Engineer: The target is a glutaredoxin family protein from Ignavibacteriota. Its site spans an arginine-rich helix and neighbouring loops, and the binder is an antibody Fv, numbered sequentially along each chain, heavy (HC) and light (LC).

Target: MENITVYSTTWCGDCRRTKRFLNDRGISFEEIDIDQDPASAQRVIDWSGGRRVIPTIKIDCESKPAAVILHNPPLAALAEVLGL

Starting binder: VH: QVQLVQSGAEVKKPGASVKVSCKASGYTFTDDPMSWVRQAPGQGIEWMGWIYPKDDKTNYAQKVQGRVTMTTDRSTSTAYMDLRSLRSDDTAVYYCARIKLDDSYDEDDDDGIDVWGQGTTVTVSS VL: DVVMTQSPLSLPVTLGQPASISCRSSQSLDYFSYNNDLNWFQQRPGQSPRRLIYKVSNLASGVPDRFSGSGSGTDFTLKISRVEAEDVGFYYCMQSDNFYATFGGGTKVEIK

Structure prediction before any mutation:
Amino acid sequence: MENITVYSTTWCGDCRRTKRFLNDRGISFEEIDIDQDPASAQRVIDWSGGRRVIPTIKIDCESKPAAVILHNPPLAALAEVLGL
Amino acid sequence: QVQLVQSGAEVKKPGASVKVSCKASGYTFTDDPMSWVRQAPGQGIEWMGWIYPKDDKTNYAQKVQGRVTMTTDRSTSTAYMDLRSLRSDDTAVYYCARIKLDDSYDEDDDDGIDVWGQGTTVTVSS
Amino acid sequence: DVVMTQSPLSLPVTLGQPASISCRSSQSLDYFSYNNDLNWFQQRPGQSPRRLIYKVSNLASGVPDRFSGSGSGTDFTLKISRVEAEDVGFYYCMQSDNFYATFGGGTKVEIK
Repeated sequence: MENITVYSTTWCGDCRRTKRFLNDRGISFEEIDIDQDPASAQRVIDWSGGRRVIPTIKIDCESKPAAVILHNPPLAALAEVLGL
Repeated sequence: QVQLVQSGAEVKKPGASVKVSCKASGYTFTDDPMSWVRQAPGQGIEWMGWIYPKDDKTNYAQKVQGRVTMTTDRSTSTAYMDLRSLRSDDTAVYYCARIKLDDSYDEDDDDGIDVWGQGTTVTVSS
Repeated sequence: DVVMTQSPLSLPVTLGQPASISCRSSQSLDYFSYNNDLNWFQQRPGQSPRRLIYKVSNLASGVPDRFSGSGSGTDFTLKISRVEAEDVGFYYCMQSDNFYATFGGGTKVEIK
């Protein structure tokens, strides 16, 4: 079972594209607006090595010891990670 | 055809406020954020902030933080920029500009500021 | 804050000759992916700005193909292959990252 979190802002073309991709495929995800959550904004920055990259997608898989973090991935790369 | 039509010129005294309107047509007003910029006489362009009409969330440039409020009226497809505590260095032409969003799957999407209003001259003098 | 620096500030050109405008950012605009866009705008005398180039090199709709953009990292260029009378005016680069935007100081193009 995968738990997907999309870190985004209120508007962002790439964020809208990514969320639309997931919704069109019936994939559930949690959305965190980093403009509203300074801790999450800092987490996004830390994961990227210093940049506030959006969307940032965190994928927790129960069968794996660590989450996968994707930094504004192309949809093809996102699909591959999700086994789509 | 996308159009942004702004309110007319304003003359103000220092300490007053000004509210500039920007009426949008030719697209779904709630689809795209609206940015505001200004250009002082003989100067370059200074970004002031944006508002997203879908949820009325805003982000303001540091230089005007605390003095600016951006709002929308969805029923009239109109964005507003209210600048308070005016100073002489706020004299400028103020523009609204649409931030086009494209949510197709094409990663080279035509996003960003694409259409500008005609400008509103605000003169602040004592 | 990302500072955008344009050069030259004034560019006198001869009709029919090429023109080139430089824009430099204080930080690299190469993120892990596409968060920062580099754009070019034209402002003709007495008019509102209009977009010429988006995402470094993409020509906006209705813009003649004598305009082109290039660059990466901190260094970007707008080129006009053959200047026409209607190209007189100011040119601005702009970067944005969905949170903030900054413009370069502008380059005045005029016919000599």

Analyst: Every structure and effect on binding here is a computational prediction; none is measured.

Engineer: Round one combines HC D32G, HC W50I and LC F32V. Respectively, the old residues graze target R16, rest on T10 and W11, and contact H71. What does this do to the complex's strength?

Analyst: It is predicted to weaken it. The binder gets no reliable placement, so contacts cannot explain the loss. The start remains the incumbent, our best design so far.

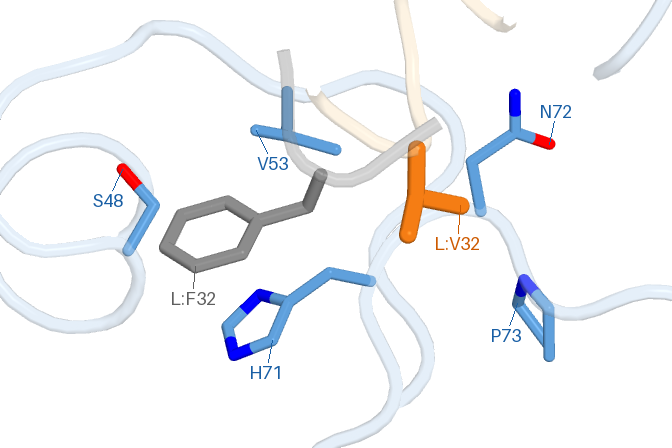
LC F32V is shown near target V53 and H71, with the old side chain gray, the new orange and target residues blue. Only one of the repeated predictions is pictured each time, with dashes for its possible hydrogen bonds; some don't hold up in repeat predictions, and the text doesn't count them.

Engineer: HC D103 forms salt bridges with target R16 and R20. Is HC D103F a gain-of-affinity substitution?

Analyst: No, predicted affinity falls, and the incumbent stays. The placement is uncertain, but removing an acid beside two arginines is a plausible cause.

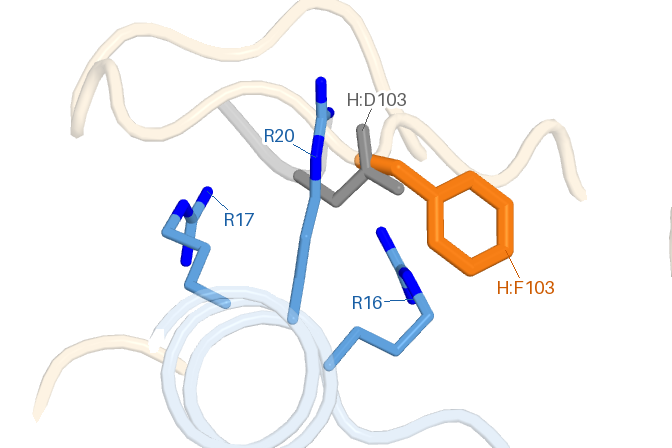
HC D103F is shown with target R16, R17 and R20.

Engineer: HC D102 skims target G13, and LC Y31 leans on target R51. Do HC D102P and LC Y31E tighten or loosen the modelled complex?

Analyst: They tighten it, and both carry forward. The proline nestles against target G13, R16 and R17, while the glutamate finds no lasting partner. Proline may brace its loop against the helix, though neither substitution is tested alone.

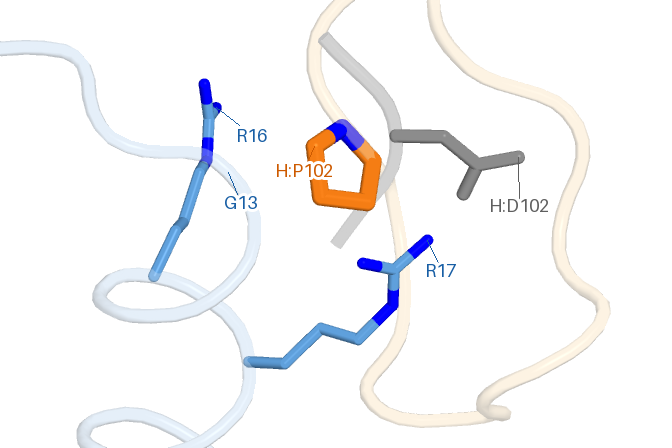
HC D102P is shown with target G13, R16 and R17.

Engineer: Next come HC L101V, HC D111K and LC F32V. The leucine contacts target W11 and R16, the aspartate pairs with R17, and the phenylalanine covers R51, V53 and H71. What happens to binding strength?

Analyst: It drops in the prediction, so none is kept. HC V101 loses target W11, and LC V32 has no stable contact. HC K111 pairs with target D14 but sits near positive R17. Lost packing and repulsion could both contribute.

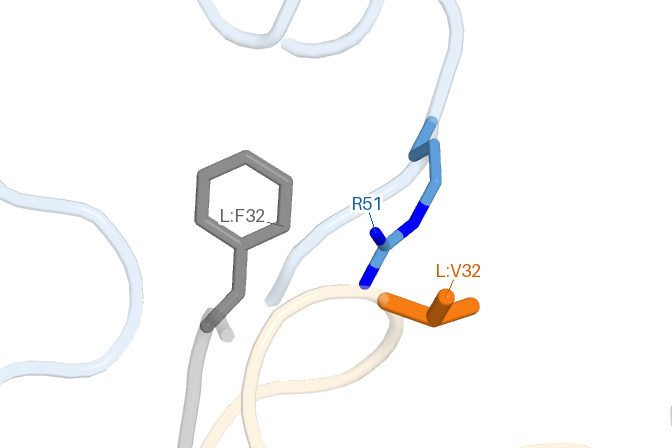
LC F32V is shown near target R51, with the old binder overlaid on the new pose.

Engineer: HC Y105 lies across target R17, R20, F21, D24 and L75, hydrogen-bonding to R25. Does HC Y105D gain affinity?

Analyst: Yes, predicted affinity improves, making this the incumbent. The aspartate still touches target F21 and forms a salt bridge with R25. That pairing probably helps outweigh the lost ring and the nearby negative charge of target D24.

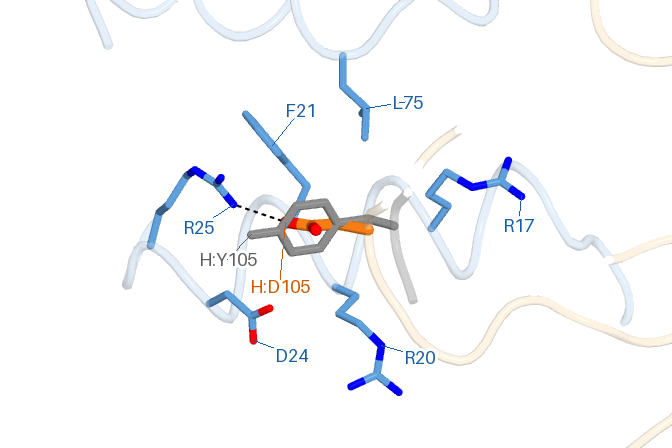
HC Y105D is shown with target F21, D24 and R25.

Engineer: Now HC K57H, LC Y34P and LC F99E. The lysine meets target W11 and pairs with D35, the tyrosine contacts R51 and V53, and the phenylalanine touches W11, R52 and I54. Tighter or looser?

Analyst: Tighter in the model, and all three join the incumbent. HC H57 hydrogen-bonds to target W11, LC P34 meets target P74, and LC E99 forms a salt bridge with target R52 while still touching W11. Better polar matching may help, but the credit is shared.

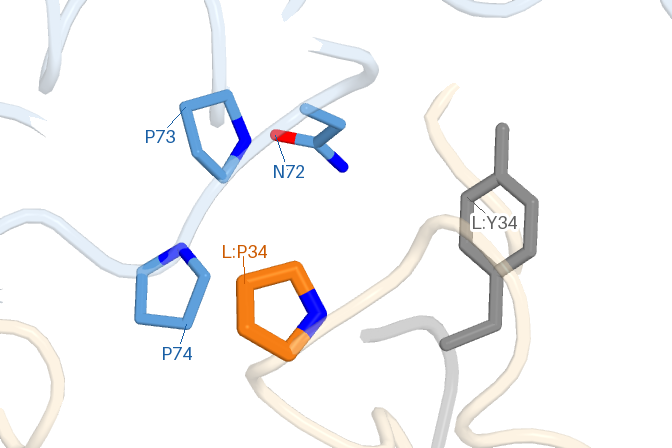
LC Y34P is shown with target N72, P73 and P74, with the old binder overlaid on the new pose.

Engineer: HC Y52 rests against target T10 and W11 and hydrogen-bonds to R16, while HC D106 brushes target R17. What do HC Y52E and HC D106N do to the complex?

Analyst: They greatly weaken predicted binding and are dropped. The asparagine makes a backbone hydrogen bond to target R17, but the glutamate scarcely reaches T10 and W11. HC D55 and H57 also lose their hydrogen bonds there, suggesting the tyrosine supports the whole patch.

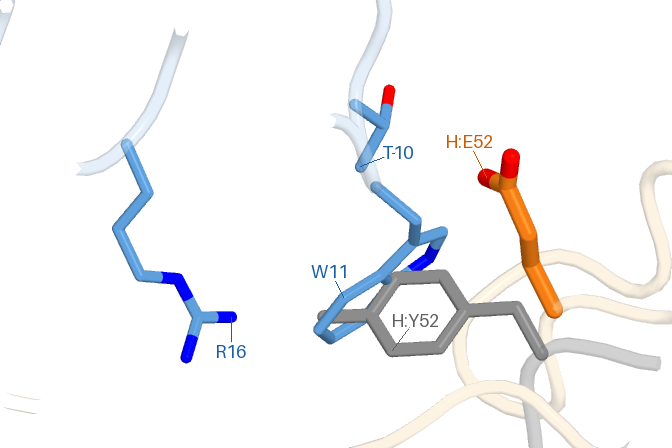
HC Y52E is shown with target T10, W11 and R16.

Engineer: LC D30 has no regular partner, while LC F32 spans target S48, R51, V53 and H71. Do LC D30L and LC F32D raise affinity?

Analyst: No, computed affinity is about the same, and the incumbent stands. The leucine stays unengaged. The aspartate gives up target S48 and H71 but forms a salt bridge with R51, perhaps an even trade.

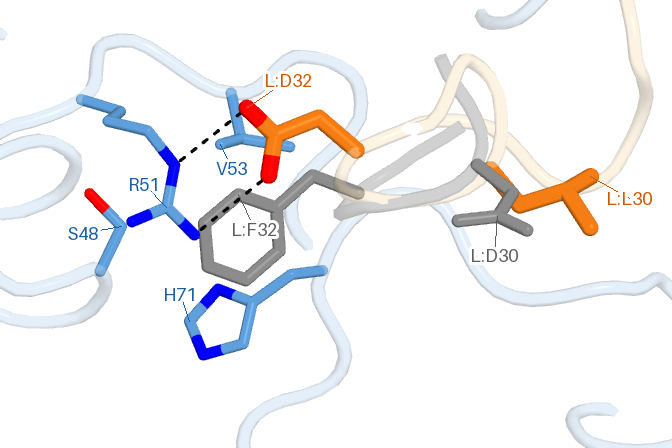
LC F32D and D30L are shown with target S48, R51, V53 and H71.

Engineer: HC P33 has no consistent contact at this stage, and LC E31 grazes target R51. Do HC P33L and LC E31Q tighten or loosen the modelled complex?

Analyst: They tighten it, giving a new incumbent. The leucine reaches target W11, while the glutamine still only skims R51. Extra hydrophobic packing is the likelier explanation, although the two effects are not separated.

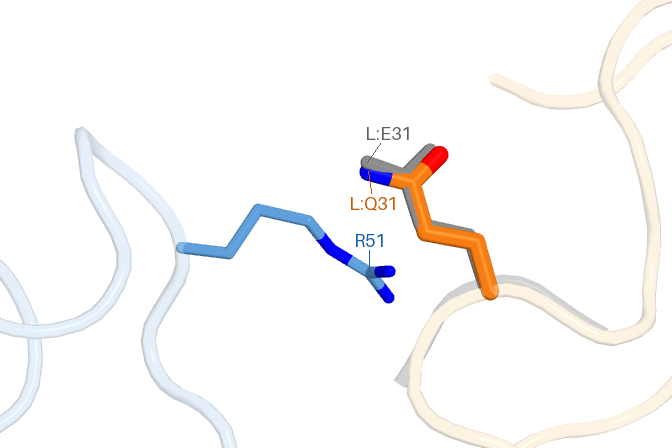
LC E31Q is shown with target R51.

Engineer: HC Y52 still engages target T10, W11 and R16, and HC P102 sits against target G13 and R17. What do HC Y52H and HC P102A do to binding strength?

Analyst: It falls sharply in the prediction, so both are discarded. The binder shifts, the histidine keeps only target T10, and the alanine swaps packing for a backbone hydrogen bond to R16. HC D55 and H57 again lose their hydrogen bonds, which fits a supporting role for tyrosine, though losing proline may also matter.

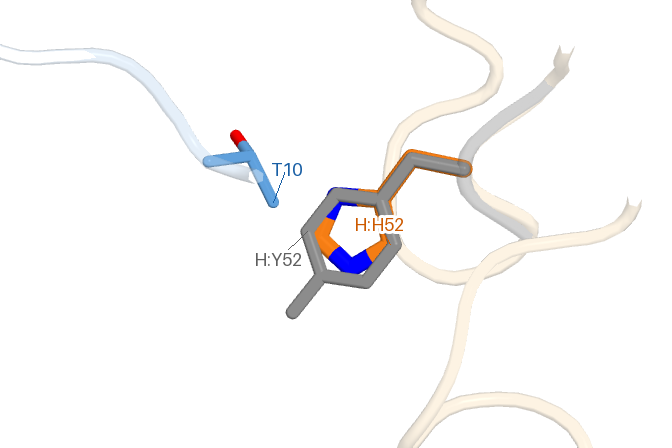
HC Y52H is shown with target T10, with the old binder overlaid on the new pose.

Engineer: This round combines HC D108N, HC I113M and LC F32D. Of the old residues, only the phenylalanine engages the target, around R51 and H71. Is there an affinity gain?

Analyst: No, predicted affinity is essentially unchanged, as is the incumbent. Neither HC replacement finds a steady partner. LC D32 pairs with target R51, again perhaps offsetting lost packing.

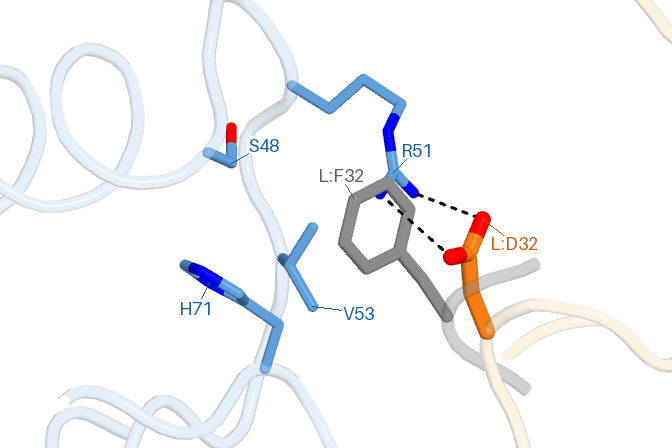
LC F32D is shown with target S48, R51, V53 and H71.

Engineer: HC W50 lies against target W11. In the model, does HC W50V tighten or loosen the complex?

Analyst: It loosens it, so tryptophan stays. Valine makes no lasting contact and is probably too short to reach target W11.

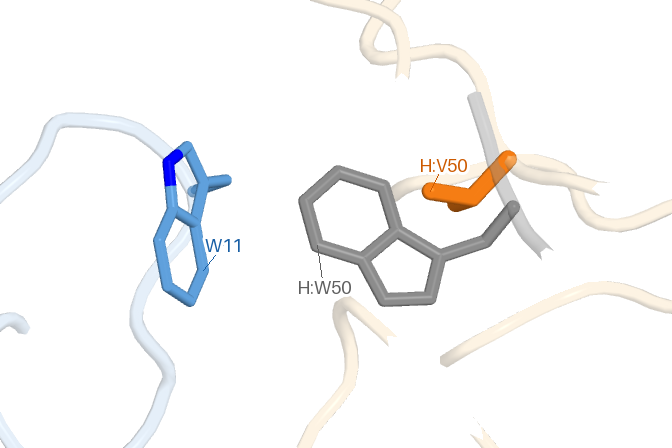
HC W50V is shown with target W11.

Engineer: HC D55 hydrogen-bonds to target T10, and LC F32 covers the target's R51 patch, with a backbone hydrogen bond to N72. What do HC D55N and LC F32D do to the complex?

Analyst: They are predicted to weaken it, and neither is kept. The asparagine preserves the bond to target T10, while the aspartate only brushes R51. Packing lost without a compensating salt bridge might explain it.

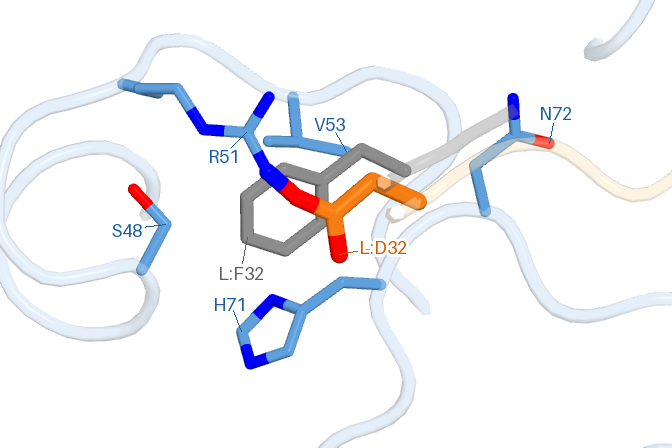
LC F32D is shown with target R51, V53, H71 and N72.

Engineer: From those same incumbent contacts, take HC D55N and LC F32D with LC L59R, whose leucine has no stable partner. Does affinity improve?

Analyst: No, computed affinity declines, and the incumbent holds. The arginine is unengaged and the asparagine keeps target T10. This time LC D32 does pair with target R51, so a missing salt bridge cannot explain both losses. Suspicion falls on HC D55N, although its contacts show no reason.

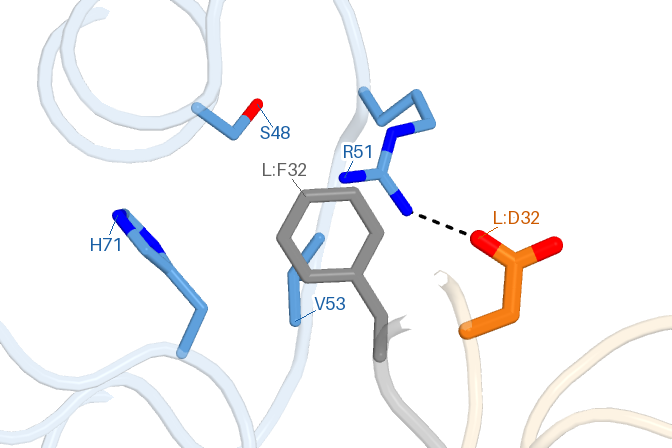
LC F32D is shown with target S48, R51, V53 and H71.

Engineer: Consider HC P102S, HC D105Y and LC Q31Y. The proline contacts target G13 and R17, the aspartate touches F21 and pairs with R25, and the glutamine grazes R51. Tighter or looser?

Analyst: Looser in the model, so none carries forward. The serine only skims the proline's partners, and LC Y31 brushes target H71. HC Y105 regains packing but trades the salt bridge for hydrogen bonds, and HC E107 loses target R17 and L75. Undoing the earlier HC changes probably costs more than the ring returns.

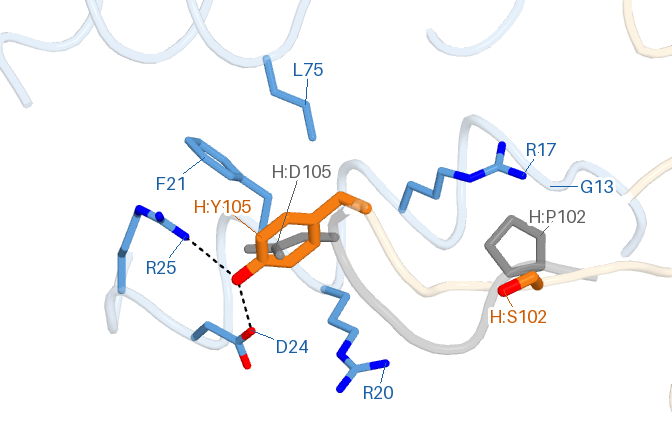
HC D105Y and P102S are shown with target G13, R17, F21, D24 and R25.

Engineer: Which design comes out best?

Analyst: The incumbent from round nine, predicted to bind far better than the start, with a confidently modelled interface. It carries HC P33L, K57H, D102P and Y105D, plus LC Y31Q, Y34P and F99E.

Final binder: VH: QVQLVQSGAEVKKPGASVKVSCKASGYTFTDDLMSWVRQAPGQGIEWMGWIYPKDDHTNYAQKVQGRVTMTTDRSTSTAYMDLRSLRSDDTAVYYCARIKLPDSDDEDDDDGIDVWGQGTTVTVSS VL: DVVMTQSPLSLPVTLGQPASISCRSSQSLDQFSPNNDLNWFQQRPGQSPRRLIYKVSNLASGVPDRFSGSGSGTDFTLKISRVEAEDVGFYYCMQSDNEYATFGGGTKVEIK

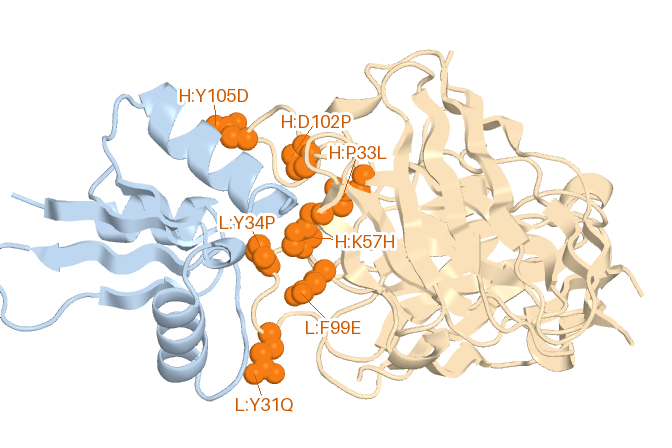
The final complex is shown with the target pale blue, the binder pale orange and side chains differing from the start as orange spheres.

Engineer: So what does this target want from a binder?

Analyst: The predictions favor bulky side chains around target W11: HC W50, Y52 and L33, with hydrogen bonds from HC H57 to that tryptophan and HC D55 to target T10. They favor acids facing the target's arginines: HC D105 at R25, HC D111 at R17, HC D103 near R20 and LC E99 at R52. Prolines fit at HC 102 against the helix and LC 34 beside target P74. LC 32 suits phenylalanine and can tolerate aspartate.

They disfavor shrinking HC W50 or putting phenylalanine at HC 103. On the evidence of combined substitutions, they also argue against lysine at HC 111, asparagine at HC 55, valine at LC 32 and, above all, replacing HC Y52, a change shared by both of the largest predicted losses.